Side-chain replacements in a minibinder against a bacterial NIPSNAP domain-containing protein

Target, a bacterial NIPSNAP domain-containing protein: MIVVRNVFRLKFGKAKDALALWKEGREIARRTGSGGNMKAMTDLVGPFYTLVMEEEYPSLSDMEREMQSETGAEEWKGWYQKFVPLVESGYREVFTIVE

Starting binder: GINLERFVNTQEDMILRFYFPNPDDLKEAKELALAVAKTKSERIREMAFLGFATGNLELLREAYKKAQQ

Predicted starting complex, target first:
Amino acid sequence: MIVVRNVFRLKFGKAKDALALWKEGREIARRTGSGGNMKAMTDLVGPFYTLVMEEEYPSLSDMEREMQSETGAEEWKGWYQKFVPLVESGYREVFTIVE
Amino acid sequence: GINLERFVNTQEDMILRFYFPNPDDLKEAKELALAVAKTKSERIREMAFLGFATGNLELLREAYKKAQQ
């Protein structure tokens, strides 16, 4: 079991827009059946304007398969076109969950 | 297993630029991942996949070096 953590530094003043867009993304995930376990978190303490999105996968192969899925691909592309302008920078971390 | 060639060819550049904001780095990352994709070692392909998916160019370079040995 792995967890993928996407950490985004949002542009100043864009937190509200980013959170609204996250809720739209949650609805896309619900309809497509993909990304239903994605969680979003914001900074309580730490760098301002931080949005973290993370999801668990059974394996690296499952992560790879899900990230290239054609299901809902055009809708996700439209979502990313709205999301990219709100983000200053981002990085991704991948961890093994210890049983 | 990991199908690294398919993964590289299906990812949108606008998403990849989050993890490789320098376009020269993204270009190198794709070239390295596609080269490693030819190796029969799943472990080395997994190393390259992780480097590519996380924006870790040094991990990709290491995977490439191992794929050549």
């Amino acid at each position: 079991m792995i967890v993928v953590r996407n950490v985004f530094r949002l542009k100043f003043g864009k937190a509200k827009d980013a959170l609204a867009l996250w809720k739209e993304g949650r609805e896309i995930a619900r309809r497509t059946g993909s990304g239903g376990n994605m969680k979003a978190m914001t900074d309580l303490v730490g760098p301002f304007y931080t949005l973290v999105m993370e999801e668990e996968y059974p394996s690296l192969s499952d992560m790879e398969r899900e990230m290239q899925s054609e299901t809902g691909a055009e809708e996700w592309k439209g979502w990313y076109q709205k999301f990219v302008p709100l983000v200053e920078s981002g990085y991704r971390e991948v961890f093994t969950i210890v049983e | 297993g990991i199908n690294l060639e398919r993964f590289v060819n299906t990812q949108e550049d606008m998403i990849l630029r989050f993890y490789f904001p320098n376009p020269d780095d993204l270009k190198e990352a794709k070239e390295l991942a596609l080269a490693v994709a030819k190796t029969k070692s799943e472990r080395i392909r997994e190393m390259a996949f992780l480097g590519f998916a996380t924006g870790n160019l040094e991990l990709l370079r290491e995977a490439y070096k191992k794929a050549q040995q």

All structures and binding changes described here come from a computational model that judges predicted interfaces; none is measured.

Q: The first step is A53V, in the binder's fourth helix, where the alanine's backbone hydrogen-bonds to target R92. How does valine compare?

A: It ranks better, and this variant becomes the template, the best design so far and the basis for the next step. V53 keeps the backbone bond and also rests against target M63, so its extra methyl groups probably fill a little spare nonpolar space.

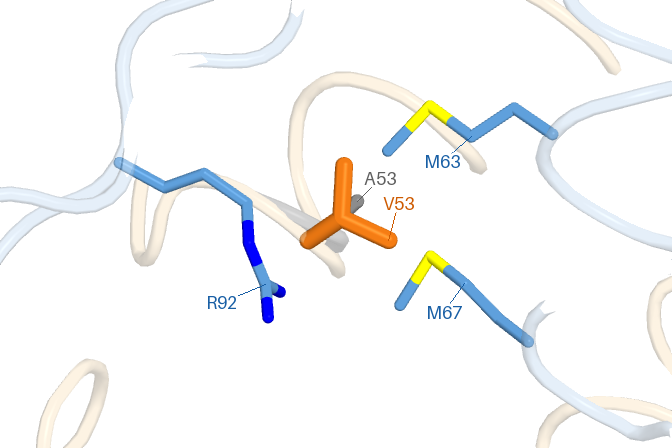
A53V with target M63, M67 and R92, showing the old side chain in gray, the new one in orange and target residues in blue. These views use one predicted model apiece and draw its polar contacts as dashes; only those that persist from model to model count as bonds in the text.

Q: N3, in the binder's opening loop, makes a backbone hydrogen bond to target E64. What does N3D do?

A: Predicted affinity stays about level, and the template is unchanged. D3 makes the same bond, presumably because a main-chain contact needs no particular side chain.

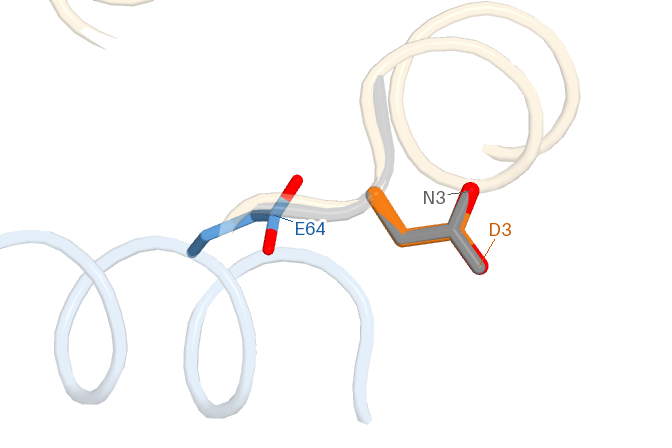
N3D beside target E64.

Q: Binder L4, in the same loop, only grazes target E64. How does L4Y fare?

A: The replacement is expected to hurt and is dropped. Y4 finds no lasting partner. Although binder F18 and F49 gain contacts, N3 loses its bond to target E64, and binder F7 loses its contact with E64 and its bond to target Q68. The bulky ring may shift the start of the chain.

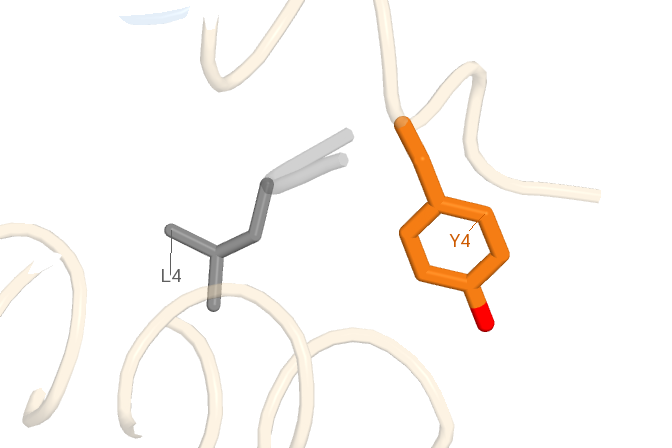
L4Y, with the old binder laid onto the new pose and no target residue near enough to draw.

Q: R6, in the binder's first helix, lies against target Q68 and forms a salt bridge with target E70. What follows from R6K?

A: The swap is predicted to be harmless but brings no gain, so arginine stays. K6 still touches Q68 but lacks the salt bridge, which suggests that this charge pair adds little.

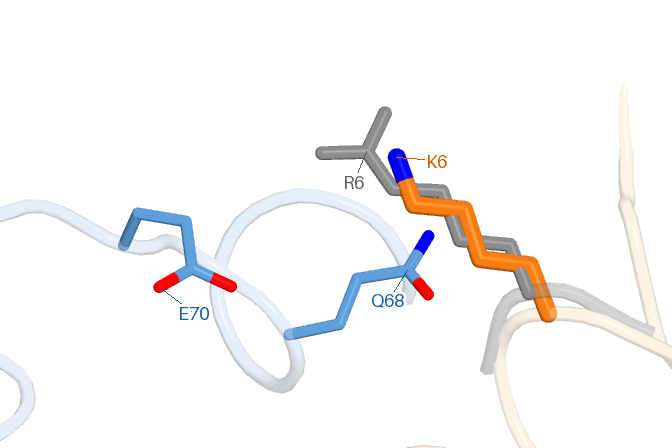
R6K with target Q68 and E70.

Q: F18, in the binder's second helix, contacts target F8, V84 and V87. What is the effect of F18I?

A: Predicted affinity rises, and I18 enters the template. It keeps those partners, reaches target G90 and forms a hydrogen bond with it, backbone to backbone. The smaller side chain may let the helix settle closer to the target strand, outweighing contacts lost by binder F7 and M14.

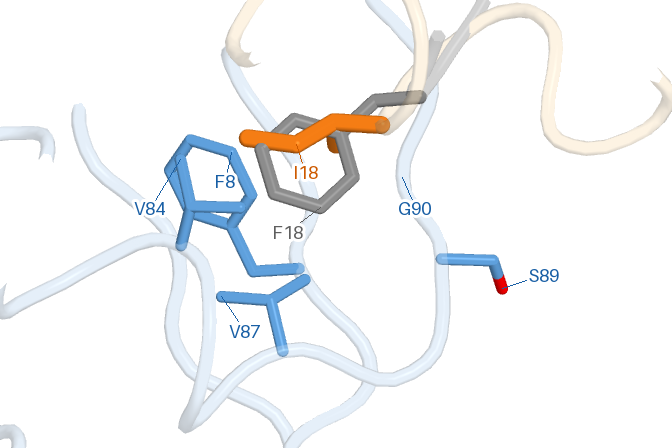
F18I among target F8, V84, V87, S89 and G90.

Q: With I18 in place, binder L4 still only brushes target E64. How does L4Y do in this setting?

A: It ranks worse, and leucine remains. The tyrosine again has no stable contact. Binder R6 gains a salt bridge to target E70, but binder Q11 loses its bond to target M67, and binder E12 its salt bridge to target K77. The cost again seems to come from disturbing other residues.

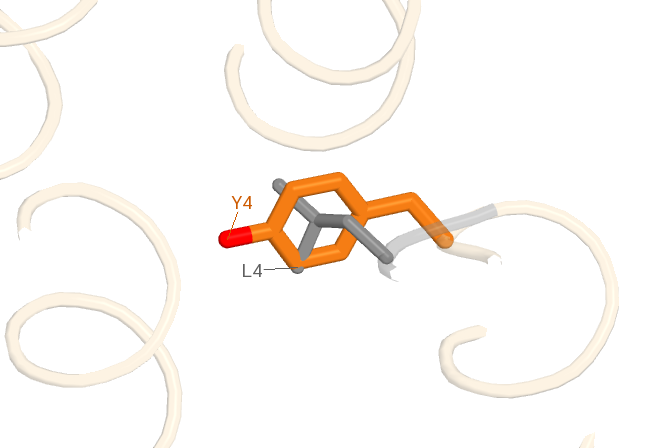
L4Y in the I18 background, with the old binder overlaid on the new pose and no target residue within drawing range.

Q: F49, in the binder's fourth helix, sits against target L60, M63 and E64. What happens when F49Y adds a hydroxyl?

A: This is predicted to diminish binding, so F49 is kept. Y49 hydrogen-bonds to the backbone of E64 but no longer touches M63. The new polar bond apparently fails to repay the lost hydrophobic packing.

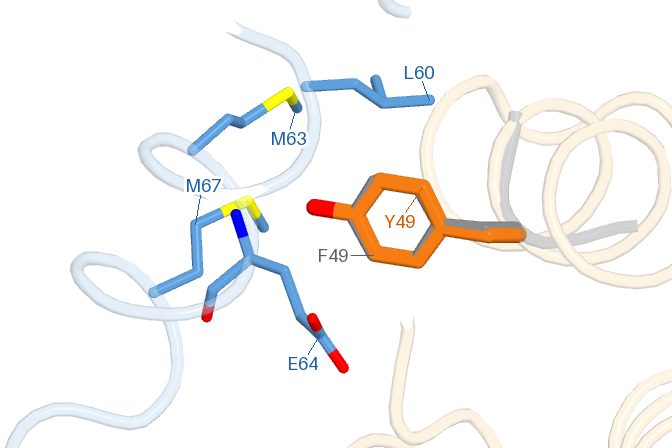
F49Y with target L60, M63, E64 and M67.

Q: In the binder's first helix, R6 touches target Q68, while F7 spans target E64, M67 and Q68. How does R6N+F7L compare with the template?

A: The pair ranks worse and is set aside. Binder N6 touches and hydrogen-bonds to Q68, while L7 retains M67 and Q68 but misses E64. Losing the broad aromatic surface is a plausible cause, though the two effects cannot be separated.

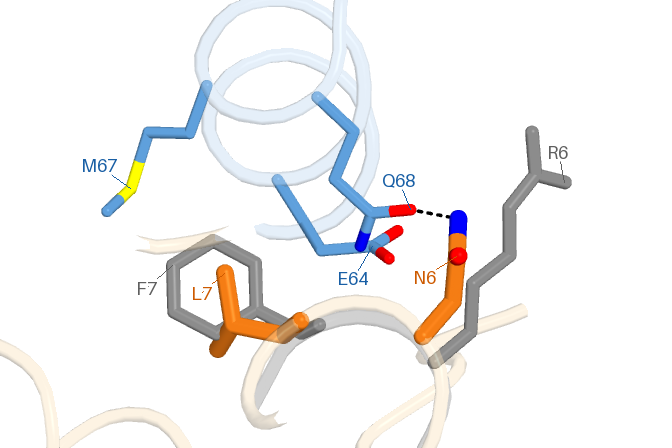
R6N+F7L with target E64, M67 and Q68.

Q: Binder N3 bonds through its backbone to target E64, and binder I18 contacts target F8, V84, V87 and G90. What comes of N3V+I18W?

A: Together they are predicted to boost binding, and both join the template. V3 keeps the backbone bond, and binder G1 and L4 add their own, to target S61 and E64 respectively. W18 reaches target F83 but gives up G90. A better anchored loop could explain the gain, but this step alone cannot assign the credit.

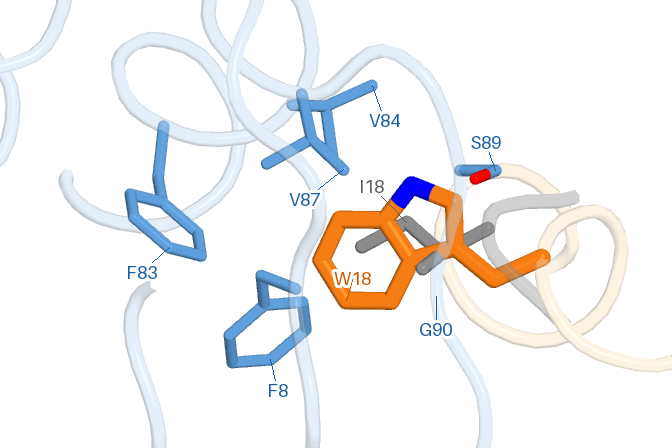
I18W among target F8, F83, V84, V87, S89 and G90.

Q: L50, in the binder's fourth helix, nestles against target L60 and V94. How does L50F turn out?

A: Predicted affinity falls steeply, and the template keeps leucine. The variant cannot be placed reliably on the target, so its contacts are unknown. A rigid ring may simply be too large for this space.

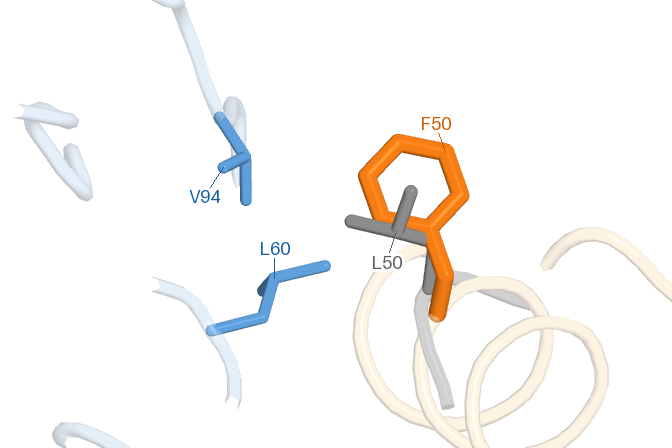
L50F with target L60 and V94.

Q: In the template carrying V3 and W18, binder F49 still meets target L60, M63 and E64. What does F49Y do here?

A: It ranks far worse and is discarded. This time there is no trustworthy model of the complex to inspect, but both tyrosine results are consistent with a site that accommodates a hydroxyl poorly.

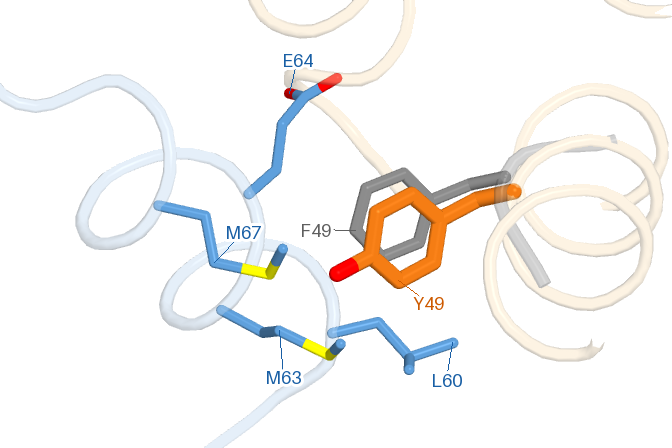
F49Y laid onto the earlier design's pose, with target L60, M63, E64 and M67.

Q: Binder F7 covers target E64, M67 and Q68, and its backbone hydrogen-bonds to Q68. What is expected of F7P?

A: It is expected to hurt badly, so F7 stays. P7 hardly reaches Q68, and the surrounding contacts rearrange: binder V8 now meets M67, while binder Q11 and E12 lose contacts. Proline lacks both the aromatic ring and a backbone NH, so it probably removes packing and distorts the first helix.

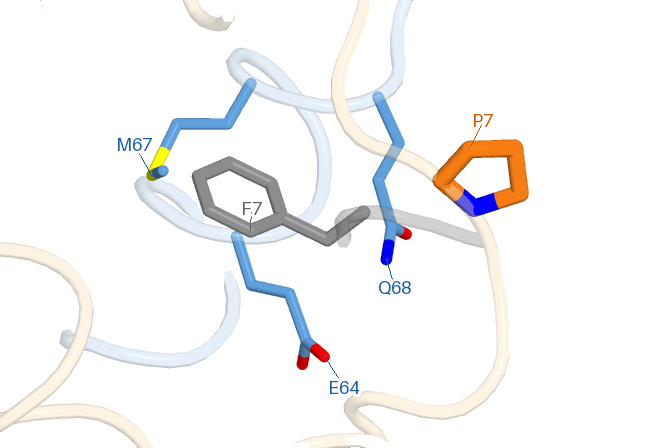
F7P with target E64, M67 and Q68.

Q: I2, in the binder's opening loop, leans on target L60 and E64. How does trimming it with I2V affect the ranking?

A: The ranking is about the same, and the template retains I2. V2 touches target L60 and S61, while binder G1 loses its bond to S61. The shifted contacts seem roughly to balance in this background.

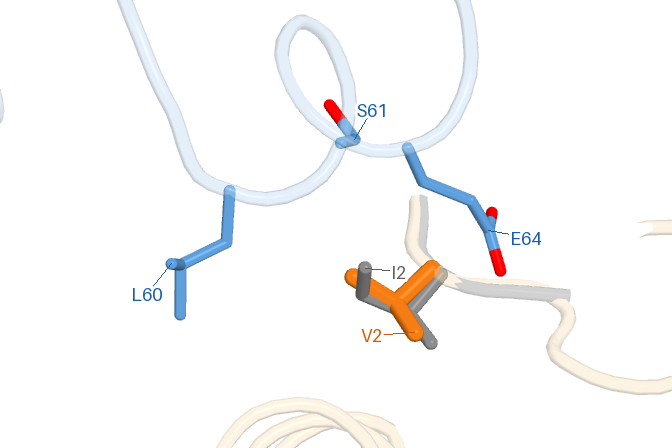
I2V with target L60, S61 and E64.

Q: Binder W18 contacts target F8, F83, V84 and V87. What happens when W18I restores isoleucine, with binder V3 left in place?

A: The replacement is predicted to be helpful and gives the new template. I18 touches target F8, V87 and G90, and binder Y19 regains a hydrogen bond to target N6 while losing one to target R92. A compact side chain again appears to fit better beside the strand. This design differs from the template before N3V+I18W only by N3V, which points to valine as the source of that earlier gain.

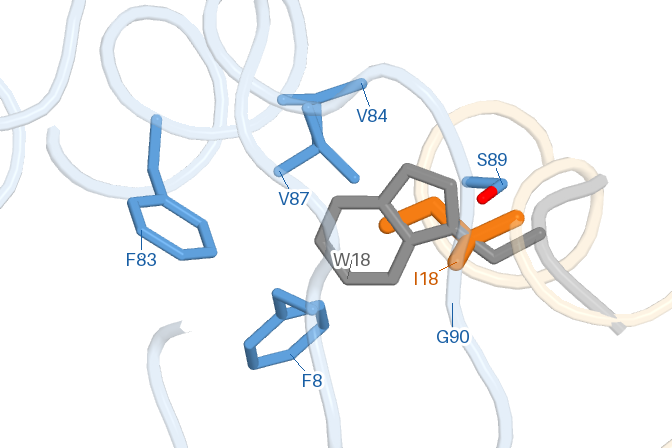
W18I among target F8, F83, V84, V87, S89 and G90.

Q: E46, in the binder's fourth helix, rests on target L60. What does reversing its charge with E46R do?

A: Predicted binding diminishes sharply, and E46 is retained. R46 keeps L60 and adds a hydrogen bond to target S61 and a salt bridge to target E64. However, binder V3 and L4 lose their backbone bonds to E64, and binder I2 leaves L60. Arginine seems to compete with the binder's own loop for this patch.

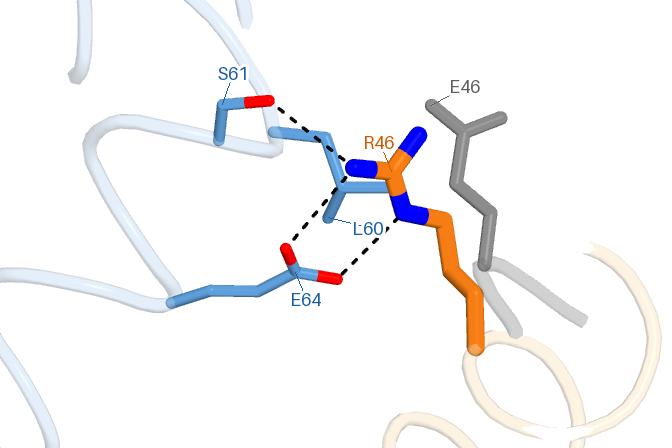
E46R with target L60, S61 and E64.

Q: Y19, in the binder's second helix, hydrogen-bonds to target N6 and lies along target G90, Y91 and R92. How does Y19F fare?

A: It is predicted to be harmless, with no clear benefit, so the template stands. F19 loses the hydrogen bond but preserves the other contacts, suggesting that the ring matters more than its hydroxyl.

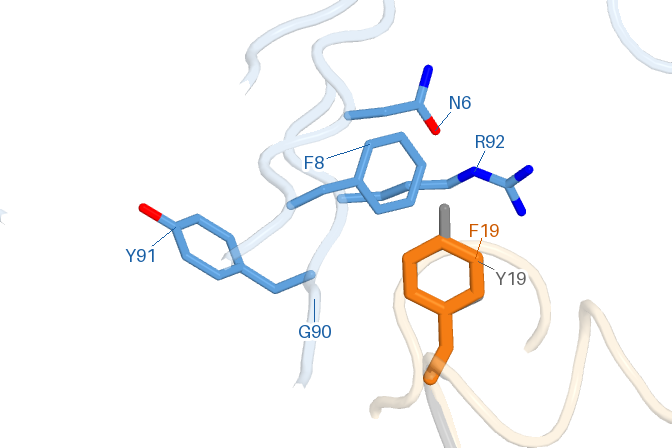
Y19F with target N6, F8, G90, Y91 and R92.

Q: Now that the template has I18, binder I2 still contacts target L60 and E64. What does I2V do in this background?

A: It ranks far worse and is not adopted. V2 has no persistent contact with the target, and binder E12 loses touch with target K77. The shorter side chain may hold the loop only marginally, though the contacts do not explain why this should depend on position 18.

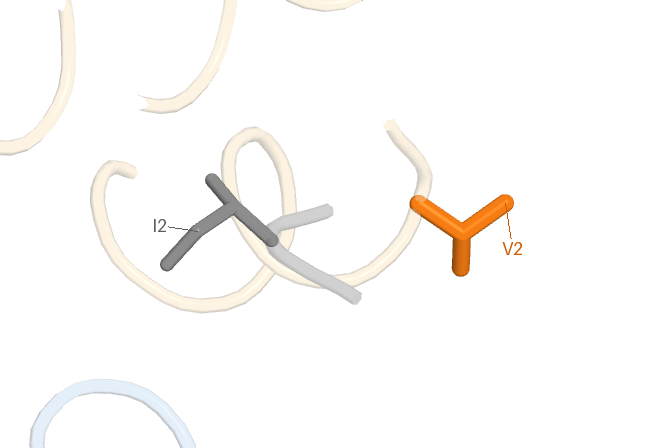
I2V, with the old binder laid onto the new pose and no target residue close enough to show.

Q: In the binder's second helix, M14 touches target K77, Y80 and Q81, and I18 touches target F8, V87 and G90. What is the result of M14F+I18F?

A: The combination is predicted to be harmful, and neither replacement is kept. F14 holds methionine's partners and adds target V84, while F18 contacts V84 and V87 but misses F8 and G90. That fits the earlier preference for isoleucine at 18, although M14F may share the blame.

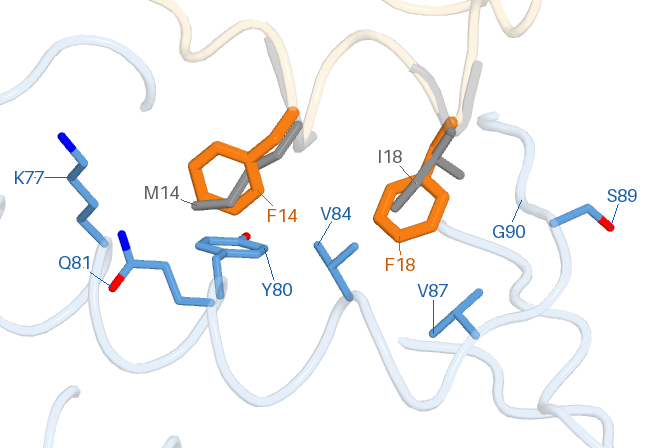
M14F+I18F with target K77, Y80, Q81, V84, V87, S89 and G90.

The best design overall carries N3V+F18I+A53V relative to the start. It ranks far better than the starting binder, and its interface is predicted with confidence.

Its sequence is: GIVLERFVNTQEDMILRIYFPNPDDLKEAKELALAVAKTKSERIREMAFLGFVTGNLELLREAYKKAQQ

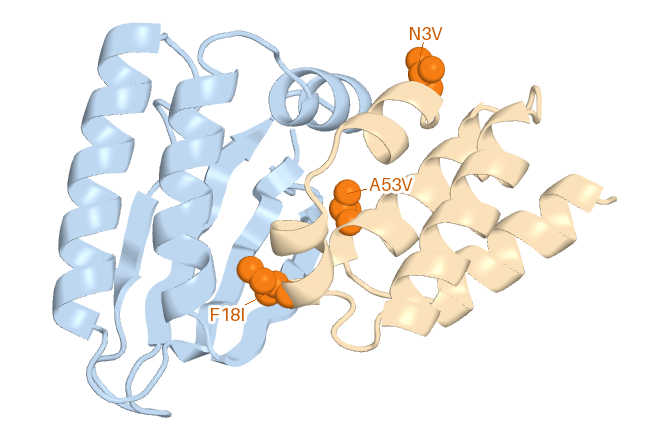
The whole final complex, with the target pale blue, the binder pale orange and the side chains of N3V+F18I+A53V as orange spheres.

Against this target, the predictions favor hydrophobic side chains of closely matched size. Around target L60, M63 and V94, the binder's fourth helix does best with phenylalanine at 49, leucine at 50 and valine at 53. Beside target F8, V87 and G90, isoleucine at binder position 18 outranks phenylalanine and tryptophan, while either tyrosine or phenylalanine serves at 19. Binder M14 and I15 cover target Y80, though neither is varied alone.

The predictions also favor an undisturbed start to the binder chain: isoleucine at 2 against target L60, valine at 3, backbone bonds from positions 3 and 4 to target E64, and phenylalanine at 7 across target M67 and Q68. Position 6 accepts arginine or lysine. The binder replacements they disfavor are tyrosine at 4 or 49, proline at 7, phenylalanine at 50, valine at 2 alongside I18, and arginine at 46, where a new salt bridge comes with the loss of the loop's contacts.